Student: A lone histidine sits among the prolines and leucines of this site on Cupin, from Rhizobiaceae, and the binder facing it is an antibody Fv.

The target sequence is MLDADRPTSLRSETLLQSGTSWDGTVCKSYPDGMPEMSLLKITVPANTELPWHDHQMPCAAYVLEGEITIEKQTGEKKMFGKGQGFLEVVETVHRGVTGAMPVELIVFYAGVKDMSLLRARTIEAEAGLR

The starting design is VH: QVQLQESGPGLVKPSETLSLTCTVSGFSLRTDNVHWVRQAPGKGLEWLGVIHGGELPLYNTPFTSRLTISVDTSKNQFSLKLSSVTAADTAVYYCARDLDWAFDHWGQGTLVTVSS VL: EIVLTQSPDFQSVTPKEKVTITCRASQSVRDRLHWYQQKPDQSPKLLIKHATELESGIPSRFSGSGSGTDFTLTINSLEAEDAATYYCQQTNAMPLTFGQGTKLEIK

Co-folded model of the target and the binder:
């Protein structure tokens, strides 16, 4: 039986508050249009290199379990593990990579009606940037 | 109700491209994972690939050079194209949706025979 | 890639008996293992997800156990309609893989 004379208090913890993405870039404004927010729970298996893609809207992510490395086509990358929140790059080609551990993420997309949550991209269109 | 249904030609000539379409309802191709799985006659199940969010395909290693999975969200359809087919590609082809990577809904399957 | 080895490959079974089918992974898949039933000329049907969770609409005579590398599907009181091929599948690591299958036939 729990001790009745030890009440729990309301606590809050900031996991992410930022106007810059994980790479230090200042984020653009939210897209114009009728809002359609998306909140996804995404599990990425181990040993996965997701295809290169971008997002046309701000995305906030939180790592529930495991770890994921996010990398840009320029080679800049950062790893995020359990308990970390981050703001994804916007209109910037990137991908997620997992090693020996799967990752579980909650991802919020600040999108608009009829906008795809992501767009596949190829690095051949940016051949001079490598 | 979640439903998936495969369609396409049942006979494909060697060296040509096998093309299949899966028509879906009851869930969103914009957010969900959809898969192609095949089963050669009398054999087990073989995972071919997945497409996430209508945009991000991942393919099983033997198929990376021949397989394309794509989505048309406006038609509630996703597609498989497998180039340069041989008799070894004769199989029943299934489409499936996952919920947290468990394939909880499958199409009925369509047999594709590769023969001259 | 992760190889799943099922045992037995084939079993002739009697109604009302308890049947167990095993799946061994070549490396840990945690709880990311699923079981499917496939009857002749039908698509696979999800029975157990995440090693132990019974899928909605599946009879309670089916159960799953195990974690890591060793997993078991149990049918506690076999019914004639359970004659089928059973597959395990891992989704812990790419590429996704299936076991080779276990065929159950009624005596």
């Amino acid at each position: 039986m729990l001790d009745a004379d030890r009440p729990t208090s309301l606590r809050s913890e900031t996991l992410l508050q930022s106007g810059t993405s994980w790479d230090g870039t200042v984020c653009k404004s939210y897209p114009d249009g009728m809002p359609e927010m998306s909140l996804l729970k995404i599990t990425v298996p181990a040993n996965t290199e997701l295809p290169w893609h971008d997002h046309q809207m701000p995305c906030a992510a939180y790592v529930l379990e495991g770890e994921i490395t996010i990398e840009k086509q320029t080679g800049e990358k950062k790893m995020f593990g359990k308990g970390q929140g981050f703001l994804e790059v916007v209109e910037t080609v990137h991908r997620g990579v997992t090693g020996a551990m799967p990752v579980e993420l909650i991802v919020f997309y600040a999108g608009v009606k009829d906008m795809s949550l992501l767009r596949a991209r190829t690095i051949e269109a940016e051949a001079g940037l490598r | 109700q979640v439903q998936l249904q495969e369609s396409g030609p049942g006979l494909v000539k060697p060296s040509e491209t096998l093309s299949l379409t899966c028509t879906v309802s009851g869930f969103s191709l914009r957010t969900d994972n959809v898969h192609w799985v095949r089963q050669a006659p009398g054999k087990g199940l073989e995972w071919l690939g997945v497409i996430h969010g209508g945009e991000l395909p991942l393919y099983n290693t033997p198929f990376t050079s021949r397989l394309t999975i794509s989505v048309d969200t406006s038609k509630n359809q996703f597609s498989l194209k497998l180039s340069s087919v041989t008799a070894a590609d004769t199989a029943v082809y299934y489409c499936a949706r996952d919920l947290d990577w468990a394939f909880d809904h499958w199409g009925q399957g369509t047999l594709v025979t590769v023969s001259s | 890639e992760i190889v799943l080895t099922q045992s037995p490959d084939f079993q002739s079974v009697t109604p009302k008996e308890k049947v167990t089918i095993t799946c061994r992974a070549s490396q840990s898949v945690r709880d990311r293992l699923h079981w499917y039933q496939q009857k002749p000329d039908q698509s696979p049907k999800l029975l157990i997800k995440h090693a132990t969770e019974l899928e909605s609409g599946i009879p309670s005579r089916f159960s799953g156990s195990g974690s890591g590398t060793d997993f078991t599907l149990t049918i506690n009181s076999l019914e004639a309609e359970d004659a089928a091929t059973y597959y395990c599948q891992q989704t812990n690591a790419m590429p996704l893989t299936f076991g080779q299958g276990t065929k159950l036939e009624i005596k």

How do they meet?

Tutor: Every structure and effect here comes from a computer prediction of the interface, with nothing measured. Numbering is sequential along each chain; H: and L: mark the binder's heavy and light chains, and target residues have no prefix.

That histidine, H53, joins P51 and L118 around H:L56 in CDR-H2. In CDR-H3, H:W101 rests on T43 and P45, while CDR-L3 makes backbone hydrogen bonds with A46.

Student: What does the first swap, H:L56G, do?

Tutor: It is predicted to bind more weakly. Leucine lies against P51, H53 and L118, whereas glycine only grazes P51, probably leaving this largely nonpolar patch uncovered. H:R30 also loses hold of E36 and M115, and H:T31 leaves L40. The start remains the working design, which changes only when a round improves on it.

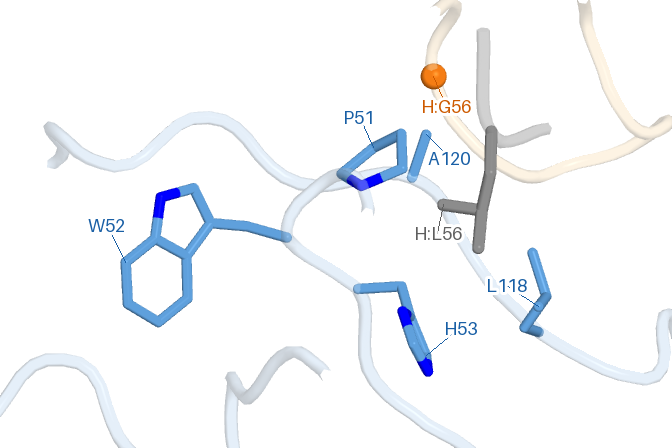
H:L56G is shown near P51, H53 and L118, with the old side chain gray, the new residue orange and target residues blue. The close-ups each come from a single predicted structure, whose polar contacts are dashed; a bond that most other predictions lack is treated as absent in the text.

Student: What about H:L56R/H:P57T/L:A93V, spanning CDR-H2 and CDR-L3?

Tutor: Predicted affinity is far lower. Beforehand, H:L56 covers its patch, H:P57 brushes P51 and L:A93 sits against A46. The variant cannot be placed reliably, so its contacts are unknown. Arginine's charge may suit the leucine's patch poorly, but the blame cannot be assigned to one swap.

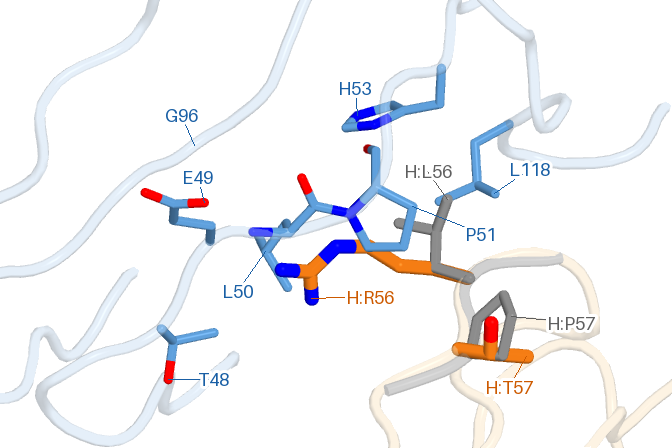
H:L56R/H:P57T is overlaid on the earlier design's pose, near L50, P51, H53 and L118.

Student: How does H:L56I fare?

Tutor: It is computed to be strongly unfavorable. Isoleucine still meets P51, H53 and L118, though H:T31 slips off L40 and H:E55 off R119. Branching closer to the backbone may shift the loop, but the contacts hardly explain so large a drop.

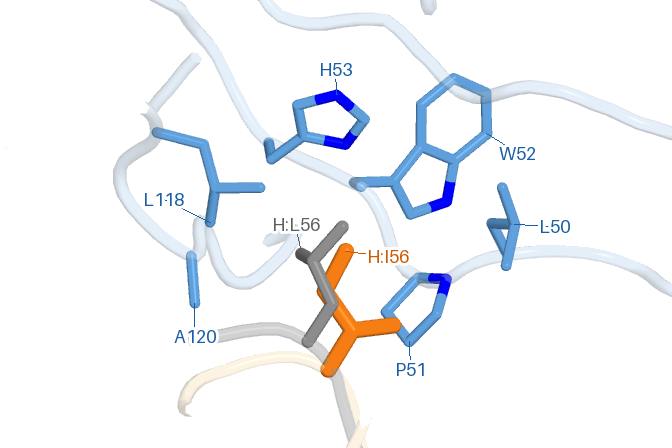
H:L56I is shown with P51, H53 and L118.

Student: And L:N92Y, in CDR-L3?

Tutor: This variant is predicted to bind more tightly and becomes the working design. Asparagine offers only a backbone hydrogen bond with A46. Tyrosine keeps it, lies against A46 and P102, and hydrogen-bonds to the backbone of A100. Proline makes a good partner for an aromatic ring, which plausibly contributes.

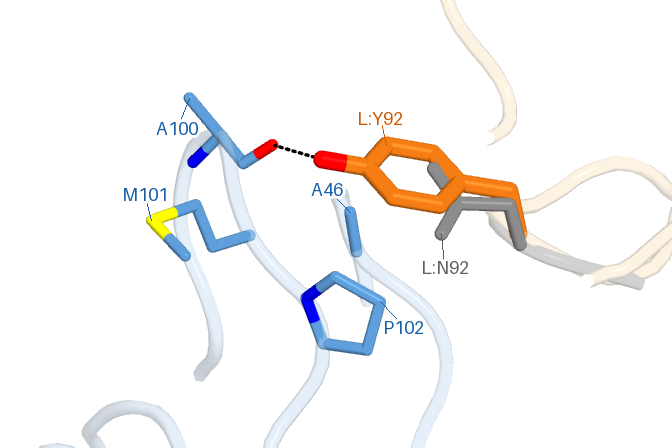
L:N92Y appears beside A46, A100 and P102.

Student: With that tyrosine in place, what does H:L56I do?

Tutor: Again it is predicted to be very damaging. Isoleucine keeps P51 and L118 but loses H53, while neighboring H:E55 gives up its contact with L118 and its hydrogen bond to the A120 backbone. Both isoleucine rounds suggest that this patch selects for shape as well as hydrophobicity.

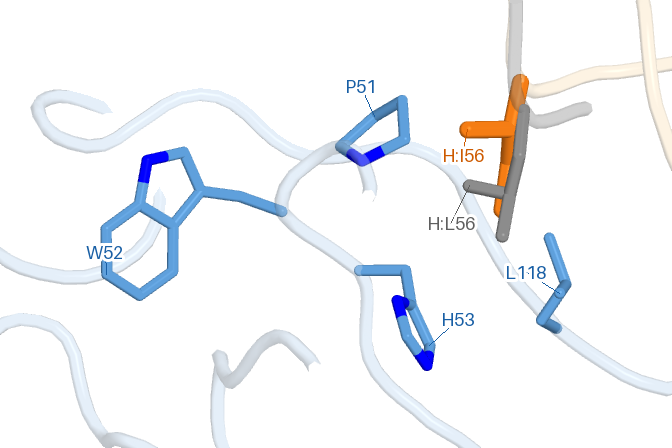
H:L56I is drawn with P51, W52, H53 and L118.

Student: What happens with H:H52I, in CDR-H2?

Tutor: Predicted affinity is higher, so the swap is carried forward. Histidine skims I42 and L118, and isoleucine just reaches L50. A nonpolar side chain may be more comfortable among these hydrophobic neighbors, although such faint contacts leave the gain largely unexplained.

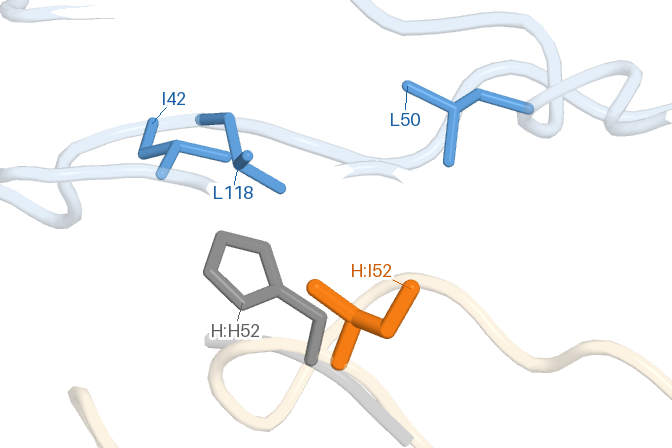
H:H52I is shown near I42, L50 and L118.

Student: How about H:V34L/H:G53L/L:R32Y, in CDR-H1, CDR-H2 and CDR-L1?

Tutor: The combination is predicted to be tolerated, without a gain, and is not kept. Position H:34 has no lasting target contact either way. H:L53 reaches L40 and L118, where glycine engages nothing. At L:32, tyrosine trades arginine's salt bridge with E104 for a hydrogen bond and leans on T43 and P102. Gains and losses might cancel, or each might be small.

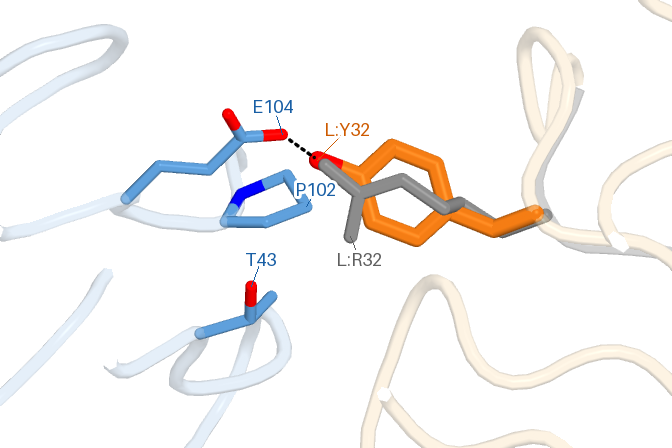
L:R32Y appears with T43, P102 and E104.

Student: And H:V34L alone?

Tutor: Predicted affinity is about the same. Neither valine nor the larger leucine steadily touches the target, which fits that result. The working design keeps valine.

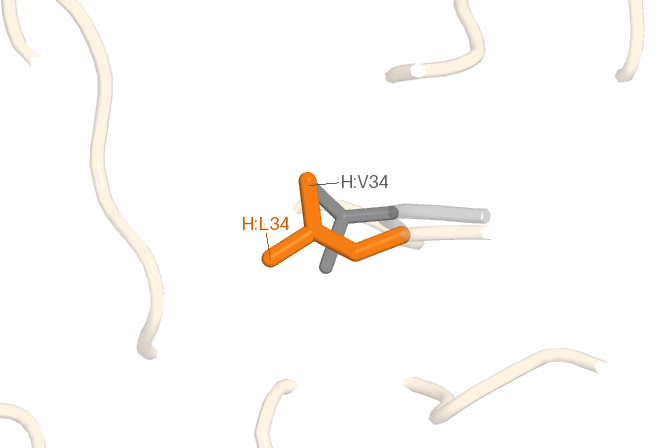
H:V34L is shown with no target residue close enough to draw.

Student: What does H:D32E do in CDR-H1?

Tutor: It is computed to be neutral and is left behind. Glutamate extends the same negative charge farther, yet neither residue finds a stable target partner. Elsewhere, L:Y92 loses its hydrogen bond to A100, suggesting that this bond is dispensable.

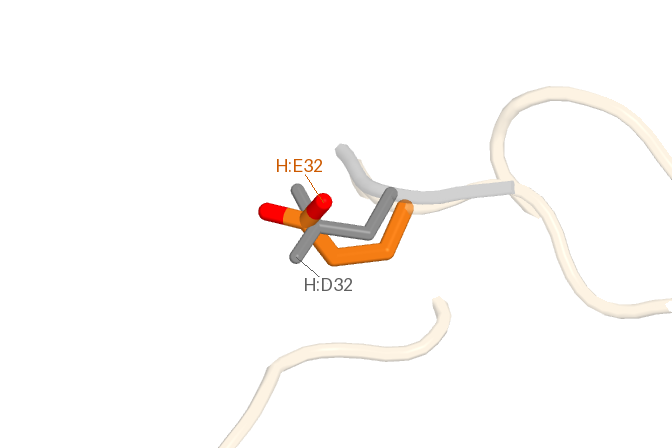
H:D32E appears without any target residue in drawing range.

Student: What about L:R32K?

Tutor: That swap is predicted to be harmless but no improvement, so arginine stays. Lysine preserves the salt bridge with E104, as another positive side chain reasonably would.

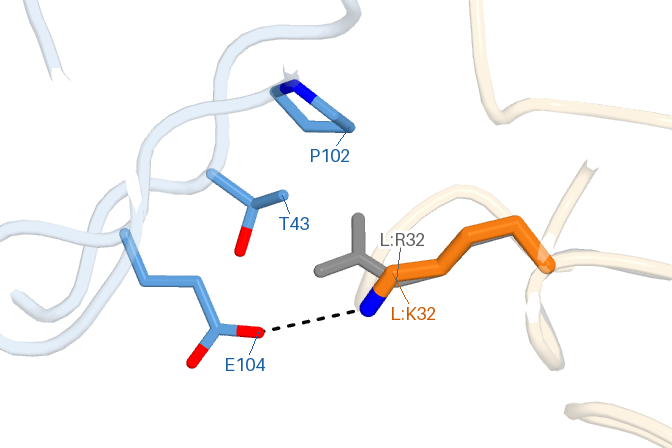
L:R32K is shown beside T43, P102 and E104.

Student: How does L:Y92R turn out?

Tutor: It is predicted to bind much more weakly. Arginine retains the hydrogen bonds with the A46 and A100 backbones and still lies against P102. However, the packing against A46 disappears, as does the bond from H:E55 to A120. A flexible, charged chain seems a poor substitute for a flat ring on this nonpolar surface.

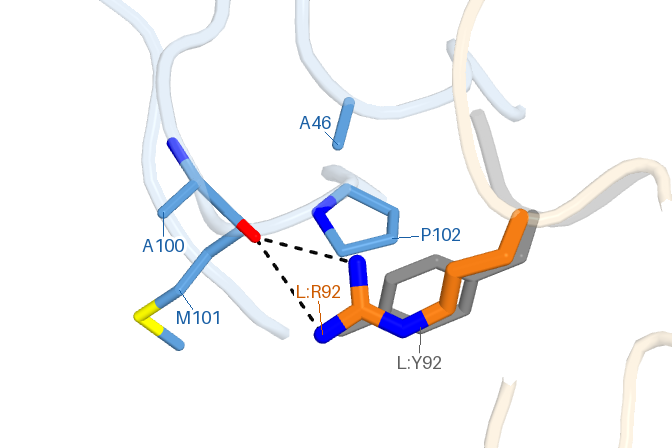
L:Y92R is drawn with A46, A100 and P102.

Student: And next door, L:A93S?

Tutor: Predicted binding is essentially unchanged, and alanine stays. Serine keeps the contact with A46 and adds a hydrogen bond to N47. Meanwhile, the L:M94 backbone loses its own bond to N47, and L:Y92 its bond to A100. The hydroxyl appears to rearrange polar contacts for no net benefit.

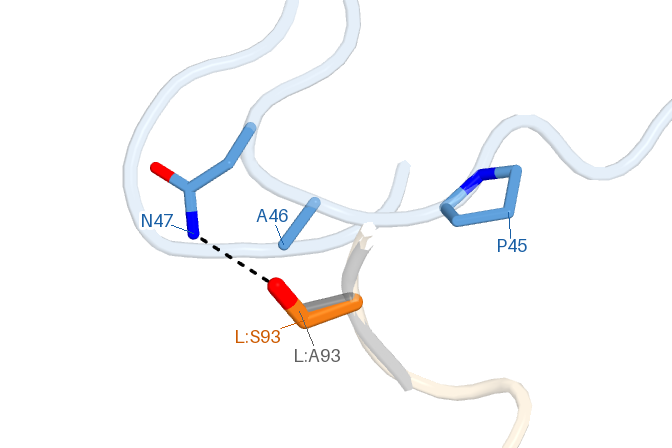
L:A93S appears near P45, A46 and N47.

Student: What does L:Y92F do?

Tutor: It is predicted to be tolerated, about level with tyrosine, which is retained. Phenylalanine has no hydroxyl to offer A100, but it keeps the A46 backbone bond, covers A46 and P102, and reaches M101, as L:R30 now does too. Set beside asparagine and arginine, this suggests that the aromatic ring is what counts.

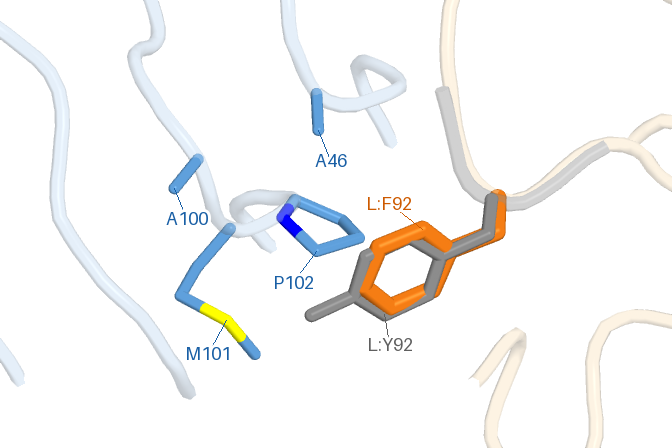
L:Y92F is shown with A46, M101 and P102.

Student: How about H:I52F?

Tutor: Computed affinity holds about steady, so isoleucine remains. Where isoleucine only brushes L50, phenylalanine presses against I42 and L50, but H:E55 loses its bond to A120. The extra packing may be offset by a disturbance of the loop.

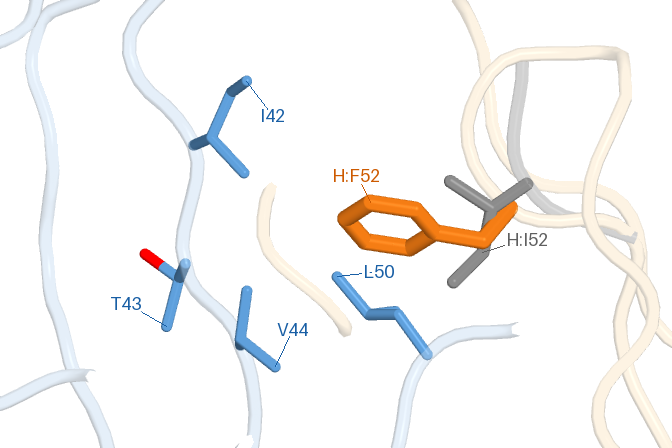
H:I52F is drawn beside I42 and L50.

Student: What happens with H:W101K, in CDR-H3?

Tutor: This swap is predicted to be harmful. Like tryptophan, lysine rests on T43 and bonds to its backbone, but it misses P45. The hydrogen bonds from H:D100 to T43 and H:E55 to A120 also go, and H:L58 leaves P51. Tryptophan's broad ring probably helps seat the surrounding loops.

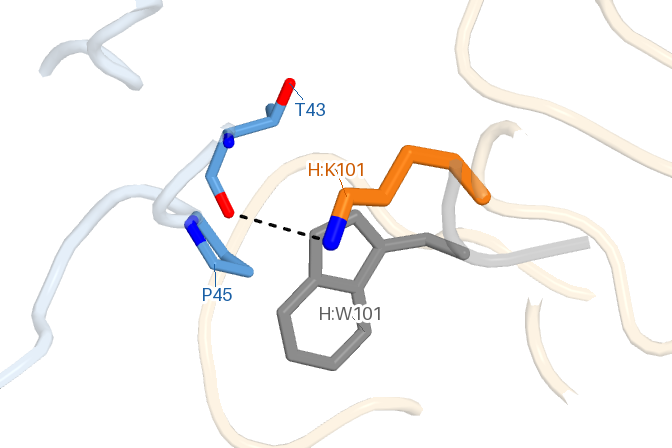
H:W101K appears with T43 and P45.

Student: And H:V34L/H:G53L/H:P57T?

Tutor: Together they are predicted to be advantageous, and all enter the working design. H:L34 still has no steady partner, while H:L53 adds packing against L118. Where proline grazes P51, H:T57 hydrogen-bonds to E124 in a target helix. H:Y59 also bonds to E124, H:E55 forms a salt bridge with R130, and framework residue H:S70 meets R130, although H:L58 leaves P51.

Replacing proline supplies a hydroxyl and frees the backbone, which may help CDR-H2 reach the helix. Still, no round isolates H:P57T, and it also belongs to the unfavorable combination containing H:L56R, so the credit goes to the set.

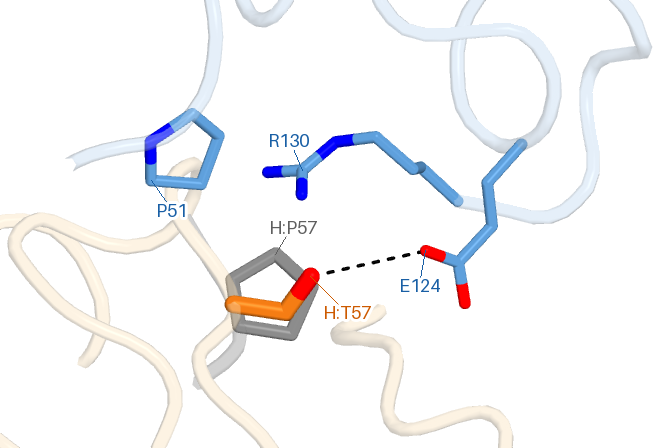
H:P57T is shown near P51, E124 and R130.

Student: Which design comes out best overall?

Tutor: The one carrying H:V34L/H:H52I/H:G53L/H:P57T/L:N92Y. It is predicted to bind far more tightly than the start, with a confidently modelled interface.

Its sequence is VH: QVQLQESGPGLVKPSETLSLTCTVSGFSLRTDNLHWVRQAPGKGLEWLGVIILGELTLYNTPFTSRLTISVDTSKNQFSLKLSSVTAADTAVYYCARDLDWAFDHWGQGTLVTVSS VL: EIVLTQSPDFQSVTPKEKVTITCRASQSVRDRLHWYQQKPDQSPKLLIKHATELESGIPSRFSGSGSGTDFTLTINSLEAEDAATYYCQQTYAMPLTFGQGTKLEIK

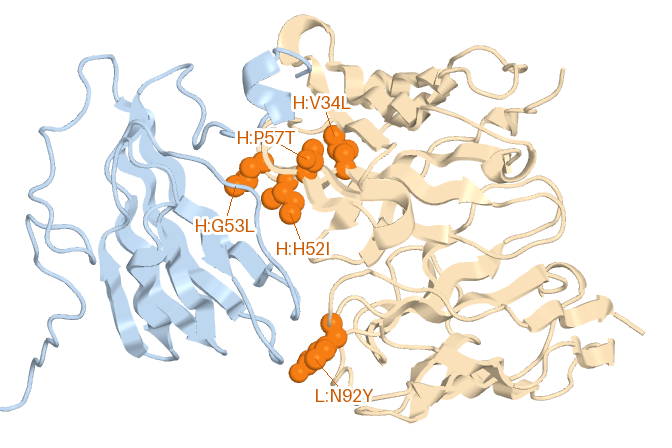
The whole final complex shows the target in pale blue and the binder in pale orange, with side chains that differ from the start as orange spheres.

Student: So what does this target want from a binder?

Tutor: The predictions favor well-fitted nonpolar side chains against its proline-bearing loops: leucine at H:56 for P51, H53 and L118, tryptophan at H:101 for T43 and P45, and tyrosine or phenylalanine at L:92 for A46 and P102, alongside the CDR-L3 backbone bonds to A46.

They also favor a hydrophobic residue at H:52 and, as a set with H:L34, leucine at H:53 and threonine at H:57. That arrangement offers hydroxyls to E124 and the negative charge of H:E55 to R130. Either arginine or lysine serves at L:32, opposite E104.

They argue against glycine or isoleucine at H:56, and against exchanging the rings at L:92 or H:101 for flexible, positive side chains. An added contact alone is no assurance of higher predicted affinity, especially when it displaces another.